# Reshaping an antibody interface against CtsX

The target is CtsX, a membrane protein of the Campylobacter transformation system: MKIIYFKLLLCLSFMQAIDIENSTYDTALFYEKFILQPNYENALNLAKYFYQNKAYEEAIYWAIEANDFDLEQKEAWLIFINAKLKQGKYEHALKAKNEYEKLLGIDLE

The starting binder is an antibody Fv: VH: QVQLVQSGAEVKKPGSSVKVSCKASGYTGNINQFNWVRQAPGQGLEWIGQINTALGDTNYNAKFQGRVTITVDKSTTTAYMELSSLRSEDTAVYFCAGLRRSRSEPGQEYWGQGTTVTVSS VL: DIQMTQSPSSLSASVGDRVTITCKASQDVFYNLAWYQQKPGKAPKFLIYYALTLAWGVPDRFSGSGSGTDFTLTISSLQPEDFATYFCQQEYGGIYTFGQGTKLEIK

The predicted pose of the binder on its target:
């Protein structure tokens, strides 16, 4: 448990660098963009929006949607991990971190 | 062409468990998510739960929480749904649905043929 | 849990009629709403996703509208193959809920 918390705290520090610009747009604009052009970036922007607004269940939903378009990009994985942490689901967050590291053959430490 | 092929019909006694399989066959690429949906005779559709293949993350309908386990075997592209402590009201046709998505396509949804599960004394 | 209520529960219509079916969510689901068609003895068929977008191969006589809590499926000119049961489904937060269904019958 202590080692799990320490590794999860390192993942959380990576999330502090995420730039979220949802203050200039309403939700309808983000949805319209995705509906007109379904892709990683537009799904990711919805995930960021919901994460910033503390709607962690929906942030997780859209992080998964973004991963379905491109599994290798880190930002959607980081939103998923940190939304799980915000929900107190530490084991789910650690599993996701380990799956991403295994996918790319890297250690985030 | 993607096909989802489910395991055959099951007749079960109350209190037992059933495990239904759903295998993606043909040239499949990635099945990104599997959903399980059931339909009792003469009734509507009821969502049971889902699994994301890459993450193994699951969501369950609260009605089934504690009795259902959804898993996926990535090497065979096969999803499983196990329902325990069966009751007569669990008698239904059980469907799997798979979402396939890629960078060039927004997604297609495929449905299995359904598996009839009958729970009777 | 988000409840989904469809109206009407059933209706009778003739080939060529314009039909609307509504779906109401108990809370804001934004655009996270799908429509399905099901014929007796068959698996459901995906019609519309994210409230507005026709699925691949769905005829353009089908359309979806709405957002938030109020959604509508419209069939502009009924064909014989459209007599079926229609379900809405919300997907907000990764927890899915079907409406109770609307049975569309030939008059």
């Amino acid at each position: 448990m202590k080692i799990i918390y320490f590794k999860l705290l390192l993942c959380l520090s990576f999330m502090q660098a995420i730039d979220i610009e949802n203050s200039t747009y309403d939700t309808a604009l983000f949805y319209e963009k995705f509906i007109l052009q379904p892709n990683y970036e537009n799904a990711l922007n919805l995930a960021k929006y919901f994460y910033q607004n503390k709607a962690y269940e929906e942030a997780i939903y859209w992080a998964i949607e973004a991963n379905d378009f491109d599994l290798e990009q880190k930002e959607a994985w980081l939103i998923f991990i940190n939304a799980k942490l915000k929900q107190g689901k530490y084991e789910h967050a650690l599993k996701a971190k380990n799956e991403y590291e295994k996918l790319l053959g890297i250690d985030l430490e | 062409q993607v096909q989802l092929v489910q395991s055959g019909a099951e007749v079960k006694k109350p209190g037992s468990s059933v495990k239904v399989s759903c295998k993606a066959s043909g040239y499949t690429g990635n099945i990104n998510q599997f959903n399980w949906v059931r339909q009792a005779p003469g009734q509507g559709l009821e969502w049971i739960g889902q699994i994301n293949t890459a993450l193994g993350d699951t969501n369950y309908n609260a009605k089934f929480q504690g009795r259902v386990t959804i898993t996926v075997d990535k090497s065979t592209t096969t999803a499983y749904m196990e329902l325990s402590s069966l009751r007569s009201e669990d008698t239904a046709v059980y469907f799997c649905a798979g979402l396939r998505r890629s960078r060039s396509e927004p997604g297609q949804e495929y449905w299995g043929q359904g598996t009839t599960v009958t729970v009777s004394s | 849990d988000i409840q989904m209520t469809q109206s009407p529960s059933s209706l009778s219509a003739s080939v060529g009629d314009r039909v609307t079916i509504t779906c109401k969510a108990s809370q804001d689901v934004f655009y996270n709403l799908a429509w399905y068609q099901q014929k007796p003895g068959k698996a459901p068929k995906f019609l519309i996703y994210y409230a507005l977008t026709l699925a691949w191969g769905v005829p353009d006589r089908f359309s979806g509208s709405g957002s938030g809590t109020d959604f509508t499926l419209t069939i502009s000119s009924l064909q014989p193959e459209d007599f079926a049961t229609y379900f809405c489904q919300q997907e907000y937060g990764g927890i899915y809920t079907f409406g109770q269904g609307t049975k569309l019958e030939i008059k």

The site is mostly helical. It includes a hydrophobic patch around I64, W77 and F80 with K84 at its edge, an acidic stretch at E65 and D68, and an aromatic surface around Y31 and Y61. Binder residues always carry VH or VL here, and all others belong to the target. Numbering runs sequentially along each chain.

Every structure and binding effect described here is computed rather than measured. Each candidate is built from and compared with the reference, meaning the best design so far.

## The hydrophobic patch and its acidic neighbors

VH L55 rests against W77, F80 and A96, while VH G56 grazes K95. Is VH L55F with VH G56L harmful or helpful? Helpful, the prediction says, and both substitutions enter the reference. VH F55 keeps W77 and F80 and trades A96 for I64 and N67, while VH L56 only brushes K95. The ring plausibly fills the patch better, though the two effects cannot be separated.

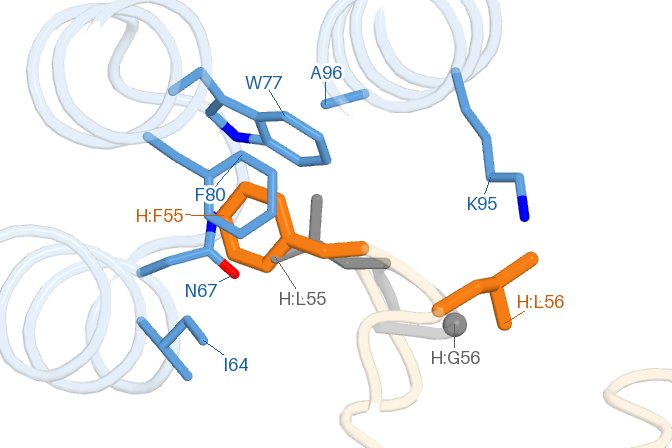
VH L55F and VH G56L near I64, W77, F80 and K95, with old side chains gray, new ones orange and target residues blue. Only one of the repeated predictions is pictured each time, with dashes for its possible hydrogen bonds; a bond that most other predictions lack is treated as absent in the text.

VH N32 lies against D68, and VL Y92 touches and hydrogen-bonds to E58. Does VH N32A with VL Y92G raise, lower or preserve binding? It preserves predicted binding, so the reference stays. VH A32 hardly reaches D68 and VL G92 has no lasting contact, suggesting that neither original side chain is essential.

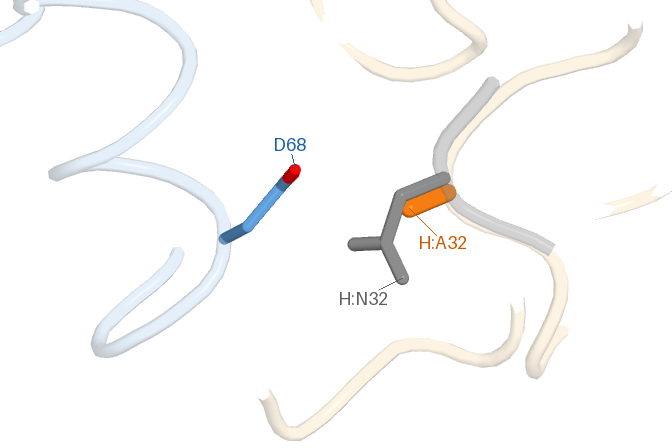
VH N32A beside D68.

Consider VH N52V, VH R103G, VL T53Y and VL G94R. VH N52 touches I64, VH R103 forms a salt bridge with D70, VL T53 brushes I35 and VL G94 brushes Y61. Which way does binding move? It is predicted to rise, and this candidate becomes the reference.

VH V52 keeps I64, and VH G103 gives up the salt bridge. VL Y53 meets P38 and hydrogen-bonds to the I35 backbone, while VL R94 lies along I60, Y61 and I64 despite the like charge of nearby K84. Covering more nonpolar surface may explain the gain, but no single substitution can claim it.

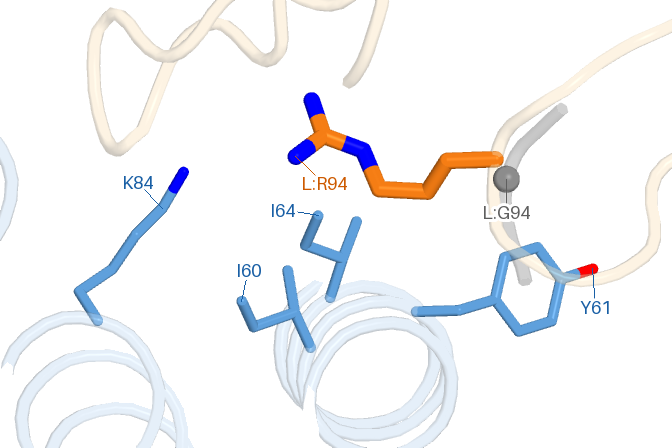
VL G94R with I60, Y61, I64 and K84.

VH N32 touches D68, and VH Q33 hydrogen-bonds to it. Does a candidate with VH N32S and VH Q33S bind more tightly or more loosely? Neither; it is expected to bind about as well, and is set aside. VH S33 loses contact, but VH S32 and the VH S102 backbone now bond to D68, which may compensate.

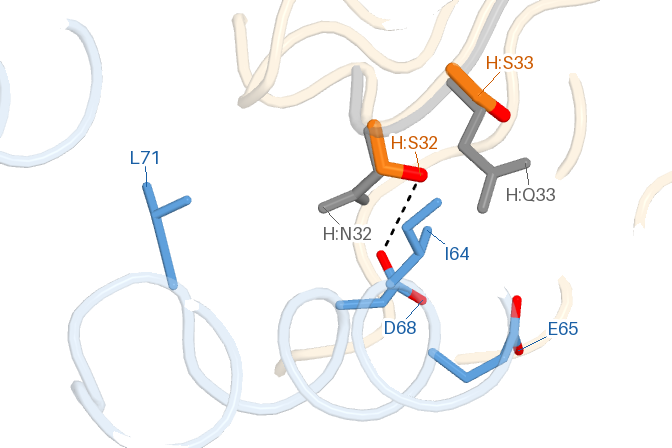
VH N32S and VH Q33S near E65 and D68.

## VH CDR2 and the VL loops

VH D57 touches F80 and forms a salt bridge with K84. VH N32 meets D68, VL F30 covers T27 and Y31, and VL Y92 bonds to E58. Is combining VH N32Y, VH D57I, VL F30I and VL Y92H harmful or helpful? Harmful to predicted binding. VH Y32 adds L71, but VH I57 loses K84, VL I30 loses T27 and VL H92 leaves the target. The missing salt bridge is one plausible cause.

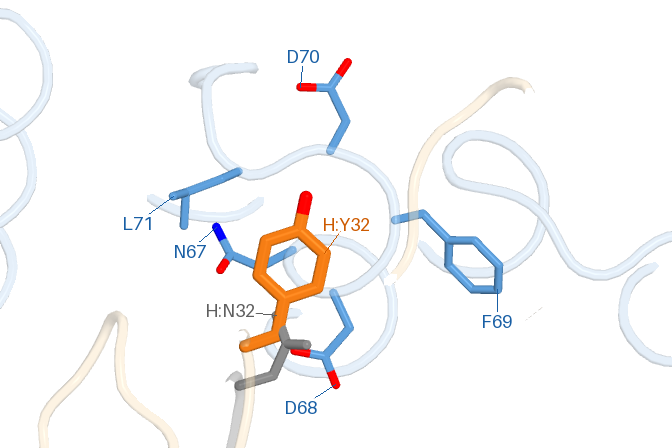
VH N32Y near D68, F69 and L71.

With VH D57 paired to K84 and VL Y92 bonded to E58, do VH D57E and VL Y92F raise, lower or preserve binding? They preserve it in the model, and are not kept. VH E57 retains F80 and the salt bridge and adds a hydrogen bond to H92, while VL F92 loses E58. Either acid seems able to serve K84.

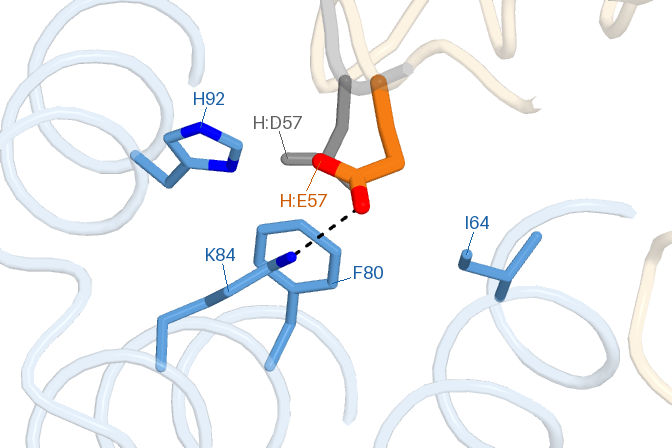
VH D57E with F80, K84 and H92.

Consider VH V52R and VL G93I, where the valine touches I64 and the glycine skims E57 and Y61. What happens to binding? Computed binding falls. VH R52 keeps I64 and gains salt bridges to E65 and D68, and VL I93 meets E58 and Y61. However, VH Q33 and VL Y92 lose their hydrogen bonds. The added bulk may disturb the fit more than the charge pairs help.

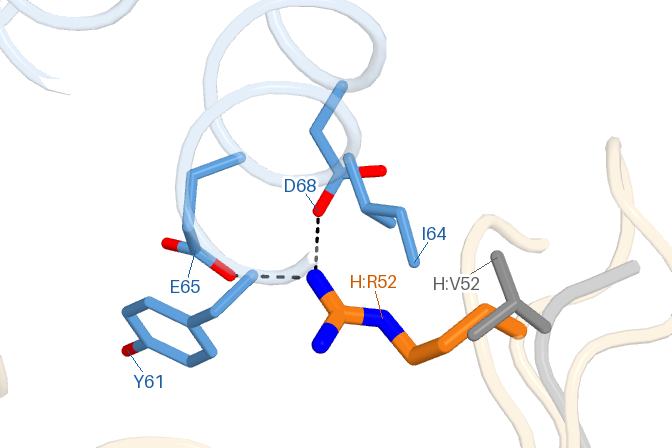
VH V52R near I64, E65 and D68.

VH F55 spans I64, N67, W77 and F80, VL Y92 bonds to E58, and VL E91 and VL G93 skim Y61. Do VH F55P, VL E91K, VL Y92F and VL G93L make binding tighter or looser? Looser, by prediction. VL K91 bonds to Y61 through its backbone and VL L93 reaches E57 and E58, but VL F92 loses E58 and VH P55 loses I64 and N67. Proline's smaller surface and constrained backbone may suit the patch poorly, and bulk again replaces VL G93.

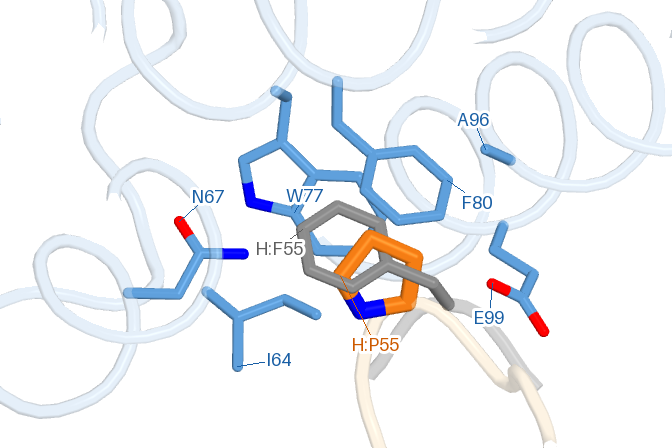
VH F55P with I64, N67, W77 and F80.

VL N32 touches Y61, VL L52 and VL E91 graze I35 and Y61 respectively, and VL R94 spans I60, Y61 and I64. Are VL N32L, VL L52I, VL E91S and VL R94N harmful or helpful together? Neither, as modelled, so the reference stands. VL L32 adds W62, VL I52 settles onto I35, VL S91 stays marginal and VL N94 keeps only Y61. Packing gains may offset the losses.

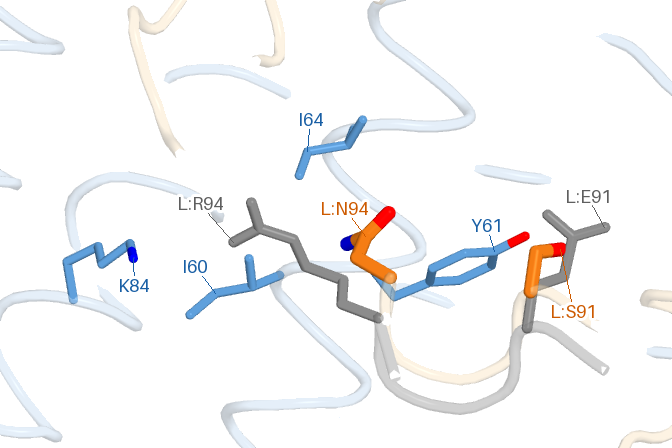
VL R94N and VL E91S near I60, Y61 and I64.

VH N32 meets D68, VH F55 fills the hydrophobic patch, VL F30 covers T27 and Y31, and VL Y53 holds I35 and P38. Do VH N32Q, VH F55Y, VL F30W and VL Y53D raise, lower or preserve binding? They lower predicted binding. VH Q32 and VL W30 keep the old contacts and VH Y55 hydrogen-bonds to N67, but VL D53 only brushes I35. That lost contact, or the cost of partly burying a hydroxyl in the patch, could be responsible.

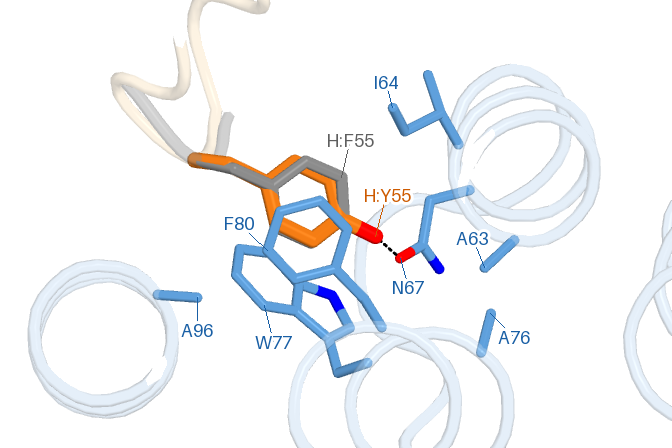
VH F55Y among I64, N67, W77 and F80.

## Around F80 and K84

Consider VH F55Y with VH D57L, replacing the ring on the patch and the acid paired with K84. How does binding respond? It drops in the prediction. VH Y55 again bonds to N67, while VH L57 keeps F80 without the salt bridge, and VL Y92 also loses E58. The new hydrogen bond apparently cannot repay these losses.

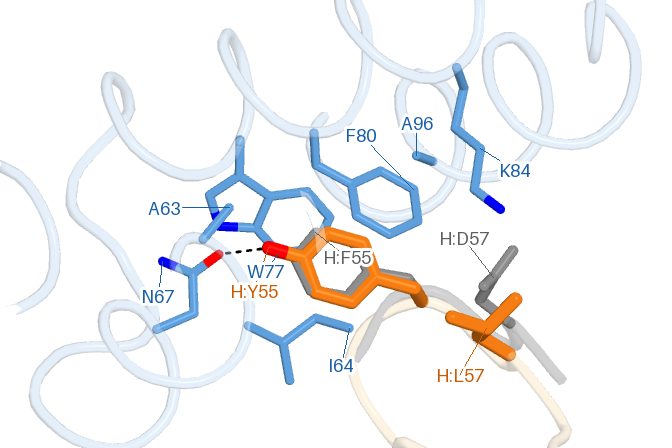
VH F55Y and VH D57L with N67, W77, F80 and K84.

VH F55 and VH D57 hold the patch and K84, while VH S102 grazes F69 and VL L52 grazes I35. Does a candidate with VH F55H, VH D57N, VH S102I and VL L52S bind more tightly or more loosely? Far more loosely, the prediction says. No reliable pose emerges, so contacts cannot explain the result. Making the ring polar while removing the acid is a possible cause.

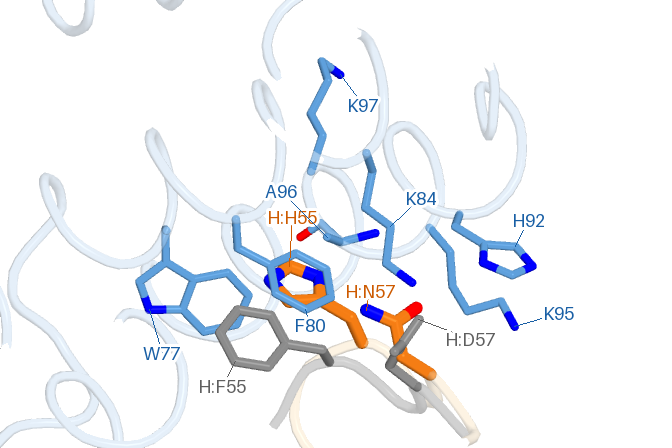
VH F55H and VH D57N, laid onto the reference's pose, near W77, F80 and K84.

VH D57 meets F80 and K84, whereas VH S102 scarcely reaches F69. Is VH D57Q with VH S102M harmful or helpful? Harmful, according to the model. VH Q57 leaves F80 and replaces the salt bridge with a hydrogen bond, and VH M102 finds no stable partner. A neutral amide seems a poor stand-in for the acid, although VL contacts with T27 and E58 also disappear.

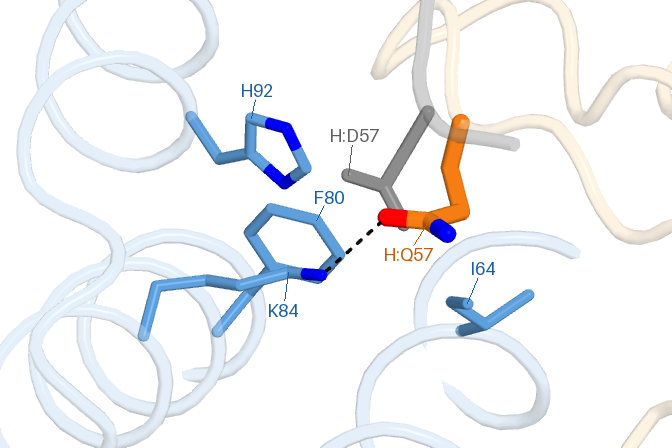
VH D57Q with F80, K84 and H92.

## The aromatic surface and the acidic stretch

VH L99 brushes D68, and VL N32 rests on Y61. Do VH L99F and VL N32Q raise, lower or preserve binding? Predicted binding is preserved, leaving the reference unchanged. VH F99 stays peripheral, while VL Q32 adds W62 and a hydrogen bond to Y31. VL R94 loses I64, which may cancel the gain.

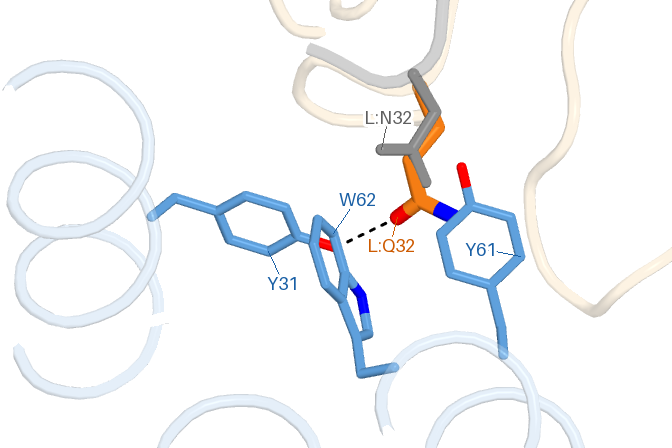
VL N32Q with Y31, Y61 and W62.

Consider VL F30Y and VL Y53I, replacing a ring on T27 and Y31 and another on I35 and P38. Does binding shift? It is expected to stay about level, and neither is kept. VL Y30 retains its partners, while VL I53 only skims I35 and P38. The tyrosine's backbone bond looks dispensable, perhaps because VH Q33 gains E65 and VL Y50 gains W62.

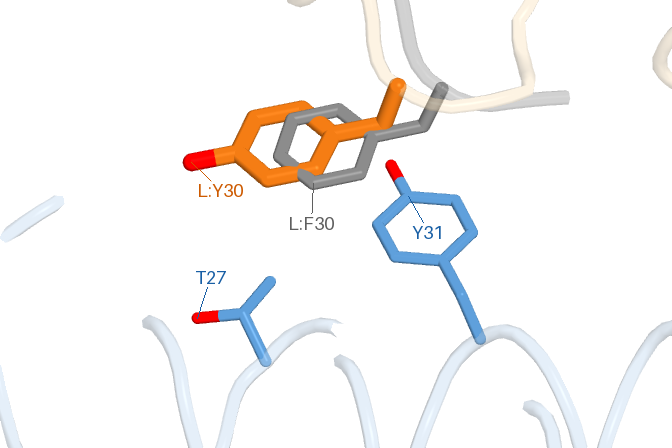
VL F30Y beside T27 and Y31.

VH D57 pairs with K84, and VL R94 lies nearby across I60, Y61 and I64. Do VH D57T and VL R94L tighten or loosen binding? They loosen it, as computed. VH T57 touches F80 and H92, and VL L94 touches E57, I60 and Y61. Removing the positive charge near K84 apparently fails to make up for losing the salt bridge.

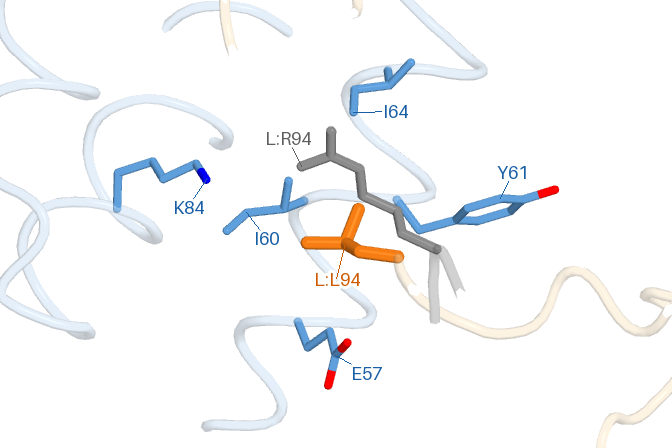
VL R94L near E57, I60, Y61 and K84.

VH Q33 bonds to D68, VL F30 covers T27 and Y31, VL E91 skims Y61 and VL Y92 bonds to E58. Are VH Q33S, VL F30H, VL E91Q and VL Y92F harmful or helpful? Neither, by prediction, and none is carried forward. VH S33 and VL F92 lose their hydrogen bonds, and VL H30 keeps only Y31. New bonds from VH N32 to D68 and from the VL Q91 backbone to Y61 may compensate.

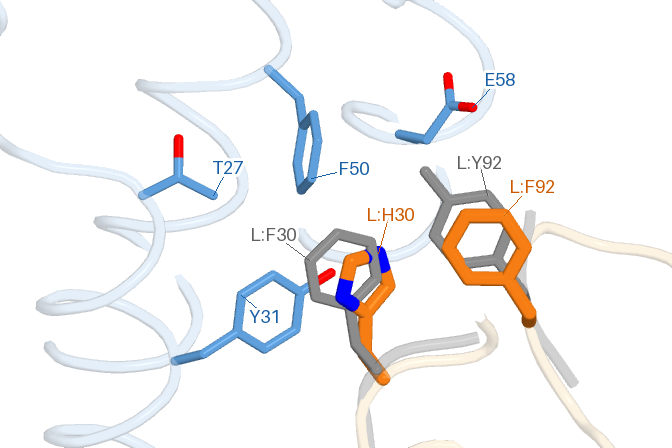
VL Y92F and VL F30H with T27, Y31 and E58.

VH Q33 hydrogen-bonds to D68, which VH L99 only grazes. Do VH Q33Y and VH L99H raise, lower or preserve binding? They preserve modelled binding, and the reference holds. Neither new ring makes much contact. VH N32 takes over the D68 bond, and VH R101 shifts from E65, D68 and F69 to N67, suggesting that this region accepts several polar arrangements.

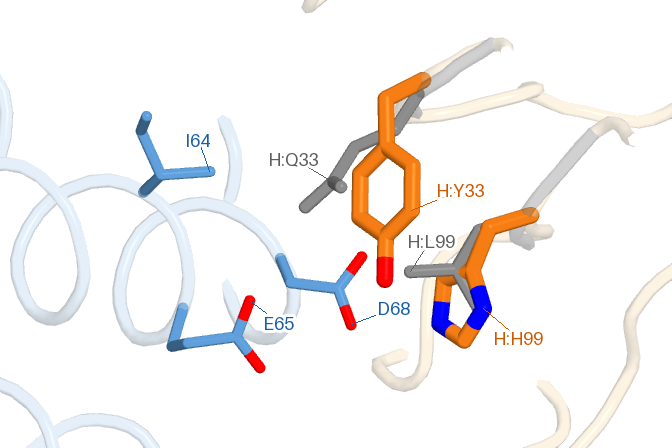
VH Q33Y and VH L99H near I64, E65 and D68.

## The whole interface

The best design carries VH N52V, VH L55F, VH G56L, VH R103G, VL T53Y and VL G94R. Its modelled interface is confident, and it is predicted to bind far better than the start.

Its sequence is: VH: QVQLVQSGAEVKKPGSSVKVSCKASGYTGNINQFNWVRQAPGQGLEWIGQIVTAFLDTNYNAKFQGRVTITVDKSTTTAYMELSSLRSEDTAVYFCAGLRRSGSEPGQEYWGQGTTVTVSS VL: DIQMTQSPSSLSASVGDRVTITCKASQDVFYNLAWYQQKPGKAPKFLIYYALYLAWGVPDRFSGSGSGTDFTLTISSLQPEDFATYFCQQEYGRIYTFGQGTKLEIK

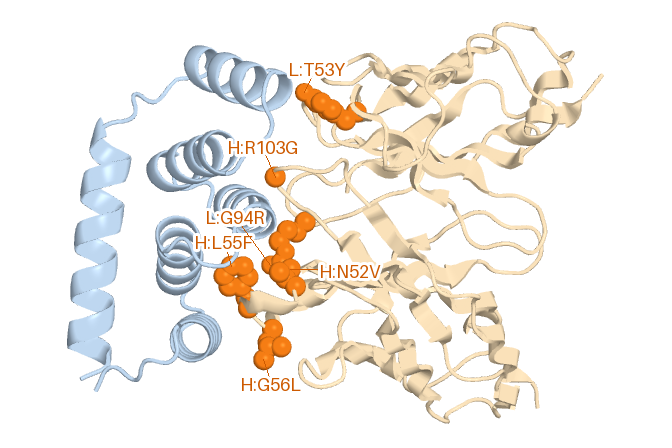
The final complex, with the target pale blue, the binder pale orange and side chains that differ from the start as orange spheres.

The predictions chiefly favor phenylalanine at VH 55, against I64, N67, W77 and F80, and an acid at VH 57 to pair with K84. They also favor a compact residue such as valine at VH 52 and glycine at VL 93. These preferences are inferred, since every candidate changes several positions.

VL Y53 and VL R94 extend the contact surface, although isoleucine and asparagine, respectively, are tolerated in the combinations tried. VH 32, VH 33, VL 30, VL 32 and VL 92 also accept varied side chains with little predicted effect.

The predictions argue against neutral residues at VH 57, proline or more polar rings at VH 55, arginine at VH 52, bulk at VL 93 and possibly aspartate at VL 53. They favor securing the hydrophobic patch and its neighboring salt bridge before adding polar contacts elsewhere.